# Mutating a nanobody against a bacterial DUF4258 protein

The target was a bacterial protein containing a DUF4258 domain.

Target sequence: MRLLHDYQGVPIRLTDERLNHILEHPEMVGLEGVIGETLSQPETVLGSISDPDAHLYYRLYTATLVGEKYLCVVVKFGQEDAFVVTA

The binder was a nanobody, and both chains are numbered sequentially here, without an antibody numbering scheme.

Starting nanobody: QVQLVESGGGLVQAGASLRLSCAASGSFSGISILSVGWYRQAPGKQRELVAAIISFSGTPNYADSVKGRFTISRDRAKNMVYLQMNSLKPEDTAVYYCNFDLVKRGRRYNSWGQGTQVTVSS

The predicted pose of the binder on its target:
């Protein structure tokens, strides 16, 4: 389990199970590091329309293996914690 | 909006004990609680951390000056936070504030109580 921090210093958990699931997406080189960077330095943060407790952290990456791509890190804010759901 | 009300302060002699309570009320809908704690401010000094509990780990953290004498605890079901203060010293004289470090709609903010006075006479 890893503890990341967003741009406000909010602690956000990333479990090994969730990270392994995320890493099944091979088009993202260095995905683990870019998740942390996206949370700490997002270009925009939006609330989810379908889940008011979820927030979407977006950051543009221009030099990926597939060209320019936005990374979207979805964070769920529970009552006593916050954690990465998917990326 | 979360409102915090402290109680349990008073005037006591050195060596006595006090238990402070913090009642959190209002709506917690859509609110994440990152930590709960107690701060204090003596006249002419800056507000300082006394004790805090990190919500996801439950780990308490104490200022060095109160370690072994003060105990923070929390009743999550009742949204109460307590500070048991034993072996009180005149140096503990201050206004004690309850603090909740919160997130609502992705925004981090702190909620503070009005404070409760603790005065320890020699």
């Amino acid at each position: 389990m890893r503890l990341l921090h967003d741009y406000q210093g909010v602690p956000i958990r990333l479990t090994d199970e969730r990270l392994n699931h995320i890493l099944e997406h091979p088009e993202m080189v260095g995905l683990e590091g870019v998740i942390g960077e996206t949370l700490s330095q997002p270009e925009t943060v939006l609330g989810s329309i379908s889940d008011p407790d979820a927030h979407l952290y977006y950051r543009l990456y221009t030099a990926t293996l597939v060209g320019e791509k936005y990374l979207c890190v979805v964070v769920k804010f529970g009552q006593e914690d916050a954690f990465v759901v998917t990326a | 909006q979360v409102q915090l009300v402290e109680s349990g302060g008073g005037l006591v002699q050195a060596g006595a004990s006090l238990r402070l309570s913090c009642a959190a009320s209002g709506s917690f809908s859509g609110i994440s609680i990152l930590s709960v704690g107690w701060y204090r401010q003596a006249p002419g000094k800056q507000r300082e951390l006394v004790a805090a509990i990190i919500s996801f780990s439950g780990t308490p953290n104490y200022a060095d000056s109160v370690k072994g004498r003060f105990t923070i605890s929390r009743d999550r079901a009742k949204n109460m936070v307590y500070l048991q203060m034993n072996s009180l010293k005149p140096e503990d004289t201050a206004v004690y504030y309850c603090n909740f470090d919160l997130v609502k709609r992705g925004r981090r903010y702190n909620s503070w109580g009005q404070g409760t006075q603790v005065t320890v006479s020699s």

The site combined strand residues, including the target's L3, V10, P11 and F77, with loops carrying Q8 and G78 to E80. All three binder CDR loops touched it, and the framework's R74 and R76 formed salt bridges with the target's E80.

Every structure and binding effect here was computed, not observed. Each step was compared with the working design, the best so far.

## S to A at position 32, I to V at 33, V to K at 103

Bearing these substitutions, the binder was predicted to bind less strongly, and no reliable pose emerged. In CDR1, S32 had hydrogen-bonded to the target's G78 backbone, and I33 had paired backbones with Q79. CDR3's V103 had lain against the target's V10 and F77, probably poor surroundings for a charged lysine.

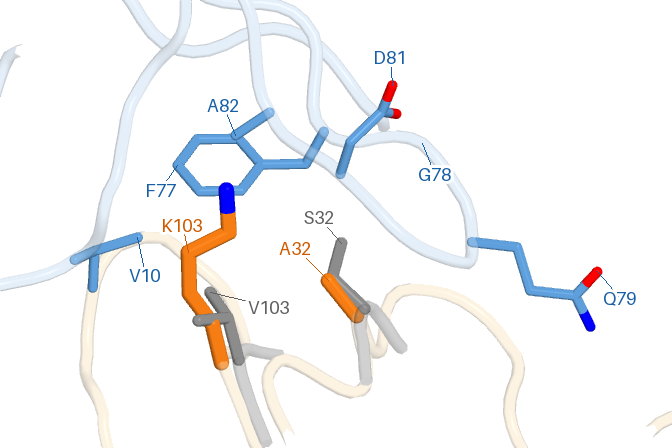
V to K at 103 and S to A at 32 near the target's V10, F77 and G78, with old side chains gray, new ones orange and target residues blue. Throughout, dashed lines are the polar contacts of just the one model drawn; a bond that most other predictions lack is treated as absent in the text.

## G to E at position 30, S to F at 32, R to S at 105

These mutations probably loosened binding, and the pose became uncertain. Glutamate at CDR1 position 30 may have been repelled by the target's D53, and phenylalanine lacks S32's hydroxyl. CDR3's R105 had bonded to the target's H55 through its backbone, which serine could also supply.

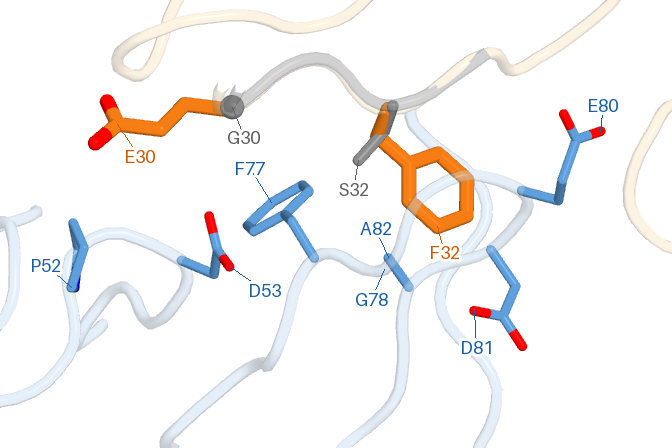
S to F at 32 and G to E at 30, with the target's D53, F77 and G78.

## G to R at position 30, G to L at 106

Engineered into the working design, this pair weakened predicted binding and left no dependable pose. G30 had grazed the target's D53, while CDR3's G106 had made backbone hydrogen bonds to Q8 and H55. Those contacts did not explain the loss.

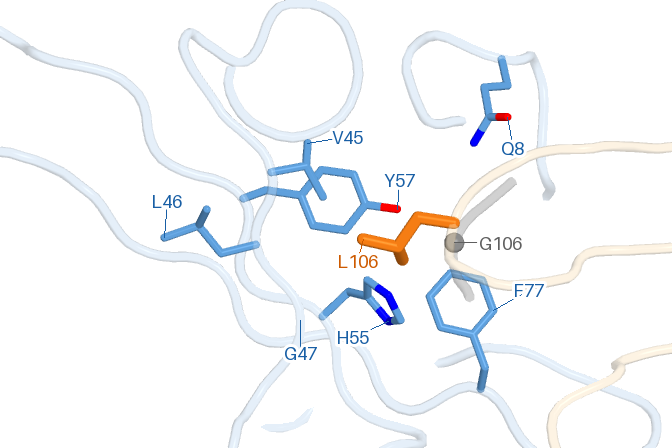
G to L at 106, with the target's Q8, V45, L46 and H55.

## S to A at position 32, L to R at 34

Swapping these in gave a weaker predicted binder that could not be placed reliably. Alanine removed the hydroxyl at 32, and arginine brought charge where CDR1's L34 had covered the target's nonpolar V10 and P11. Either could have mattered.

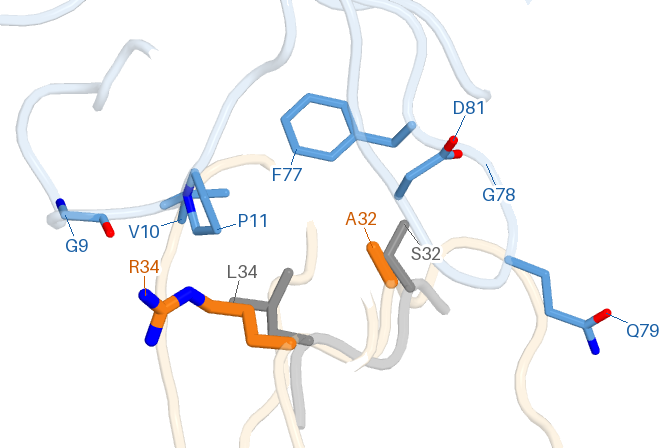
S to A at 32 and L to R at 34, with the target's V10, P11 and G78.

## I to V at position 31, L to I at 34

With these conservative CDR1 mutations, the binder was expected to bind less strongly, and its placement was doubtful. I31 had only brushed the target's G78 and Q79, while L34 had rested on V10 and P11. Both stayed hydrophobic, leaving no obvious cause.

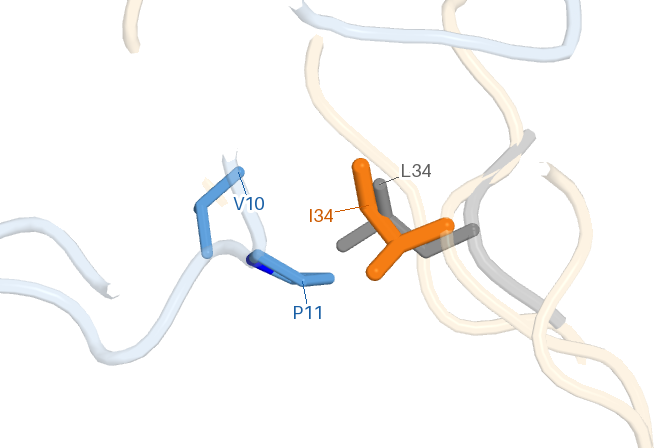
L to I at 34, with the target's V10 and P11.

## I to L at position 33, L to N at 34, R to K at 108

This trio probably left binding looser, with no settled pose. Leucine could in principle keep the backbone bond at 33, but asparagine offered the target's V10 and P11 a polar partner. Lysine lacks the guanidinium of CDR3's R108, which had hydrogen-bonded to the target's Q8 and G9 backbone.

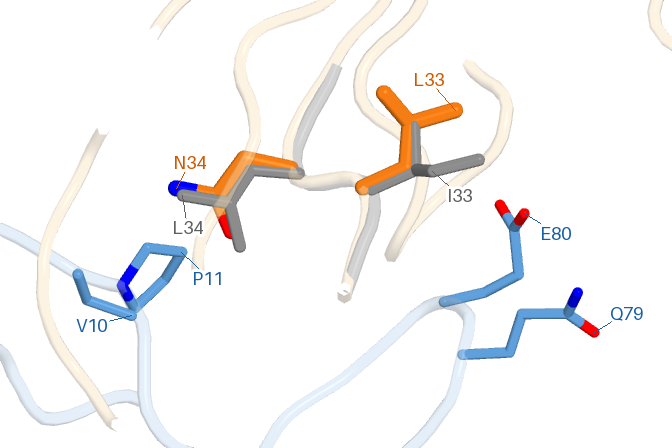
L to N at 34 and I to L at 33, with the target's V10, P11 and Q79.

## S to L at position 32, D to E at 101, R to Q at 107

Together, these mutations reduced computed binding and left the pose unresolved. In CDR3, D101 had made no lasting contact and R107 had only skimmed the target's Q8. The missing hydrogen-bond donor at 32 was a plausible but unproven cause.

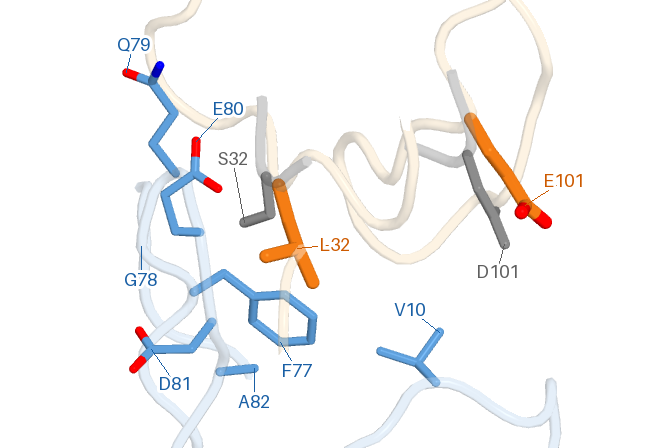
S to L at 32 and D to E at 101, with the target's V10, F77 and G78.

## I to F at position 31, S to G at 55

Swapping in this pair made a weaker predicted binder without a trustworthy pose. Phenylalanine added bulk at the interface's edge, and glycine removed the CDR2 side chain that had touched and hydrogen-bonded to the target's E80, perhaps also loosening the loop.

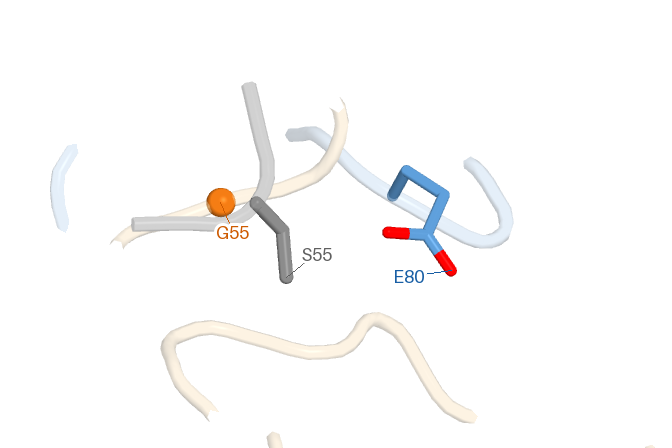
S to G at 55, with the target's E80.

## G to D at position 30, F to R at 56, R to K at 108

Bearing these mutations, the binder was predicted to bind less well, and no convincing complex formed. Aspartate put like charge near the target's D53, and lysine shortened residue 108. Arginine replaced the CDR2 ring that had covered the target's L3 and P11, possibly clashing in charge with R13.

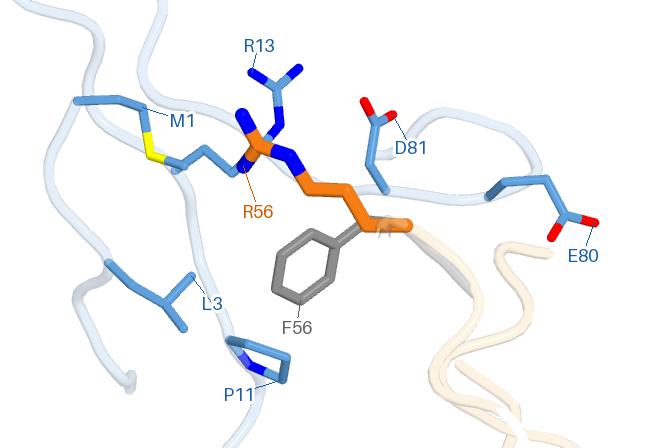
F to R at 56, with the target's L3, P11 and R13.

## G to R at position 30, F to W at 56

These mutations probably tightened binding, and they entered the working design. R30 lay against the target's P52 and formed a salt bridge with D53. W56 gave up P11 but spread across the target's M1, L3, R13 and D81, pairing backbones with E80. Complementary charge and a broader ring may both have helped.

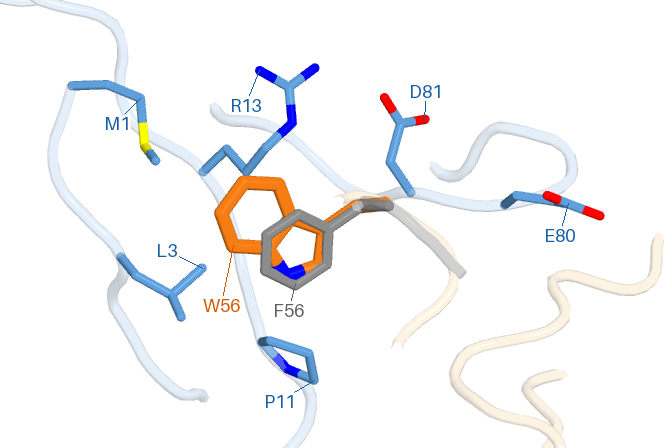
F to W at 56, with the target's M1, L3, R13 and D81.

## I to R at position 33, W to I at 56

Introduced into the new working design, this pair greatly weakened predicted binding, leaving no credible pose. Isoleucine was probably too small to cover tryptophan's patch, and arginine may have disturbed the backbone pairing with the target's Q79.

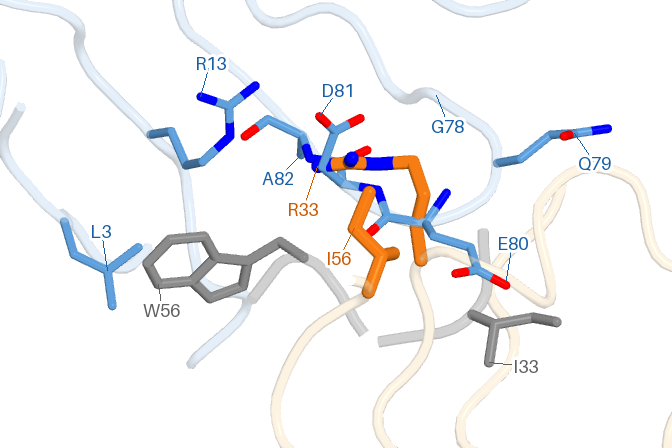
W to I at 56 and I to R at 33, with the target's L3, R13 and Q79.

## S to Y at position 32, R to Y at 108

Swapping in two tyrosines gave a much weaker predicted binder of uncertain placement. Their rigid rings may have been unable to reproduce the hydrogen bonds from S32 to the target's G78 and from R108 to Q8 and G9.

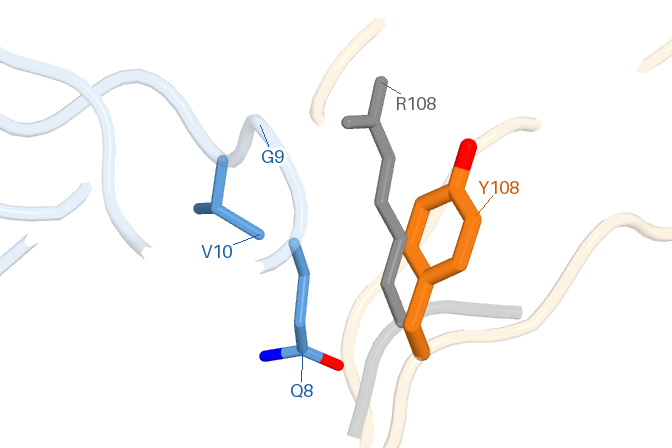
R to Y at 108, with the target's Q8, G9 and V10.

## L to V at position 34, S to A at 55

With these substitutions, the binder was predicted to bind more strongly, and both were kept. V34 held the target's P11 but released V10, while A55 rested on E80 as serine had. The binder's W56 also reached P11, so the smaller side chains may have let it settle closer.

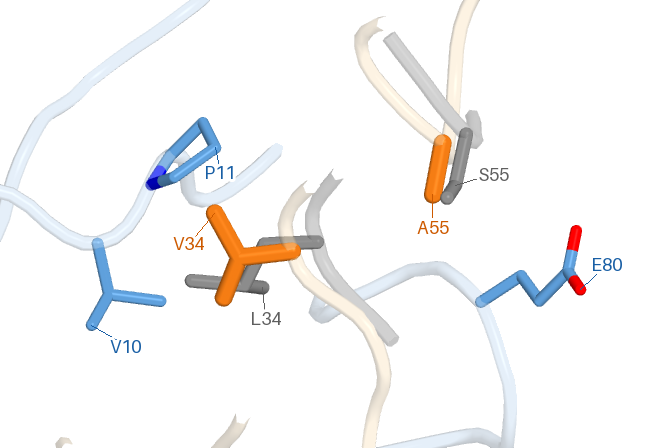
L to V at 34 and S to A at 55, with the target's V10, P11 and E80.

## V to F at position 34, V to M at 103

This pair probably left binding far looser, with no reliable pose. The valines had sat against the target's P11 and against V10 and F77, respectively. Both replacements were hydrophobic but larger, which suggested crowding.

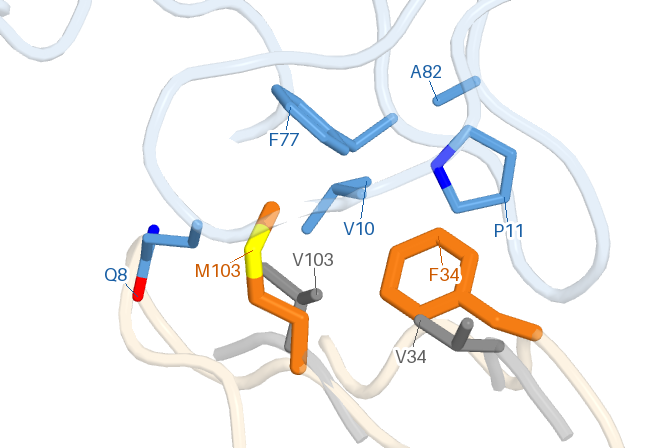
V to F at 34 and V to M at 103, with the target's V10, P11 and F77.

## R to K at position 30, I to L at 33

These mutations sharply reduced computed binding and left the pose in doubt. Lysine kept the charge that had paired with the target's D53, and leucine kept a backbone able to meet Q79. Side-chain shape may have mattered, but the contacts did not explain so large a loss.

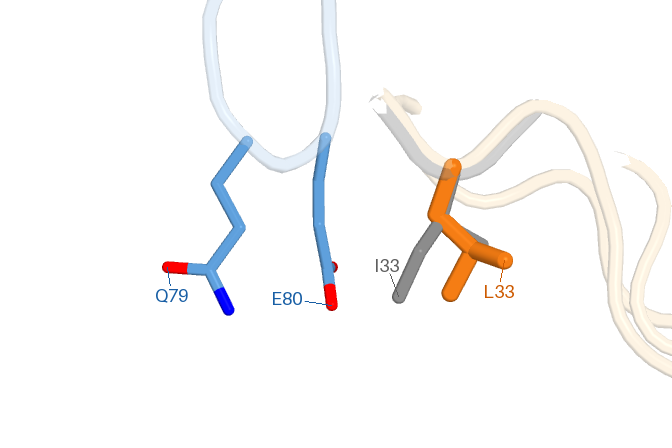
I to L at 33, with the target's Q79 and E80.

## R to S at position 30, R to L at 108

Swapping out both arginines made a weaker predicted binder. S30 lost the target's P52 and the D53 salt bridge. L108 kept its backbone bond to Q8 and its packing on Q8 and V10, but lost the side-chain bonds to Q8 and G9. Added hydrogen bonds from the binder's R105 and R107 to the target's H55 and Y7 apparently did not compensate.

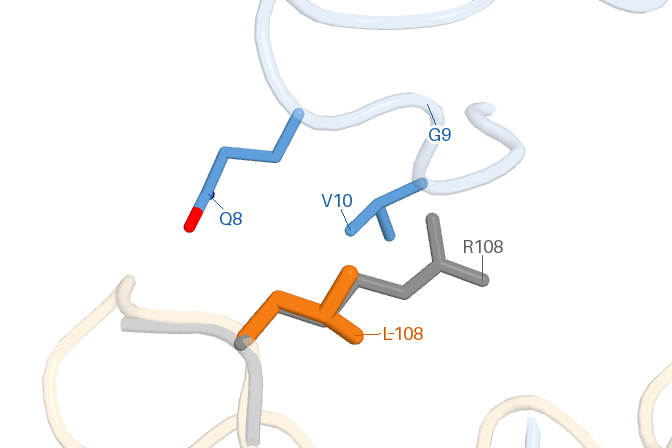
R to L at 108, with the target's Q8, G9 and V10.

## S to H at position 32, A to S at 55, R to E at 107

Bearing these mutations, the binder was predicted to bind about as strongly, so the working design stood. H32 kept the target's G78 bond and F77 contact, adding D81 and A82. S55 hydrogen-bonded to E80, and E107 still only skimmed Q8. The binder's I33 gained packing on Q79 while W56 lost P11, so gains and losses may have cancelled.

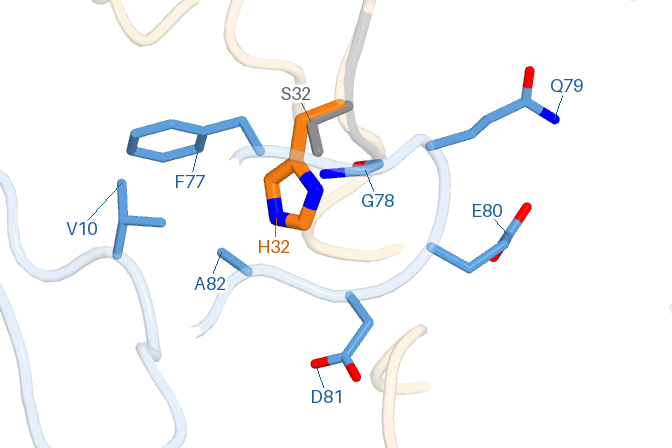
S to H at 32, with the target's F77, G78, D81 and A82.

## S to H at position 32, S to D at 57, G to L at 106

This trio probably tightened binding, and it was carried forward. H32 kept the G78 bond and lay against the target's F77, E80, D81 and A82. L106 packed against V45, L46 and H55, with backbone bonds to Y7 and Q8, while CDR2's D57 made no lasting contact. The binder's W56 lost P11 and D81, and V103 lost F77.

The new packing plausibly outweighed those losses, though no mutation was isolated. L106 had earlier appeared in a weaker predicted binder, so its effect may depend on its neighbours.

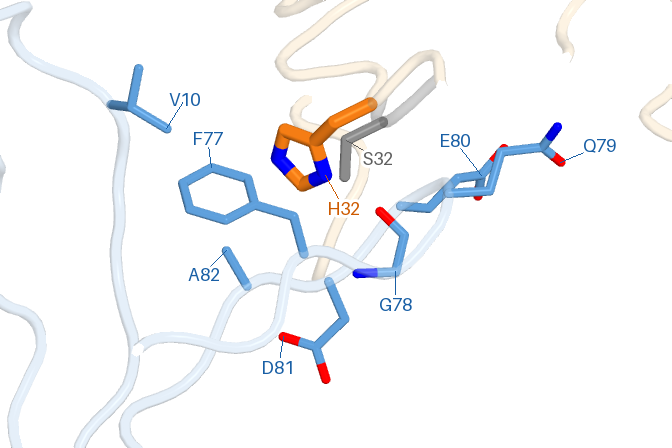
S to H at 32, with the target's F77, G78, E80, D81 and A82.

## What this target wants from a binder

The best design carried the mutations R30, H32, V34, A55, W56, D57 and L106. It was predicted to bind far better than the start, with a confidently modelled interface.

Final nanobody: QVQLVESGGGLVQAGASLRLSCAASGSFSRIHIVSVGWYRQAPGKQRELVAAIIAWDGTPNYADSVKGRFTISRDRAKNMVYLQMNSLKPEDTAVYYCNFDLVKRLRRYNSWGQGTQVTVSS

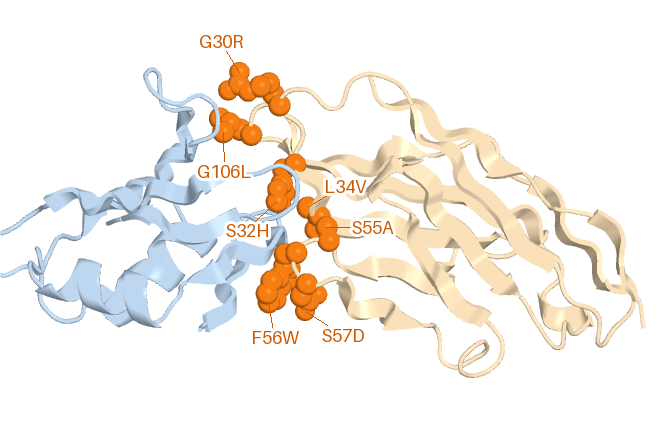
The final complex, with the target pale blue, the binder pale orange and side chains that differ from the start as orange spheres.

The predictions favored binder arginines at 30 for the target's D53, at 74 and 76 for E80, and at 108 for the Q8 and G9 backbone. They favored a compact hydrogen-bond donor at 32, tryptophan at 56 over M1, L3 and R13, and isoleucine at 33, whose backbone met Q79. Small nonpolar residues at 34, 55 and 103 suited P11, E80 and V10, and leucine at 106 could reach V45, L46 and H55.

Designs fared worse in the predictions with an acid at 30, charge or extra bulk at 34 or 103, a nonaromatic residue at 56, or any replacement tried at 33 or 108. Because mutations always came in groups, each preference remains an inference.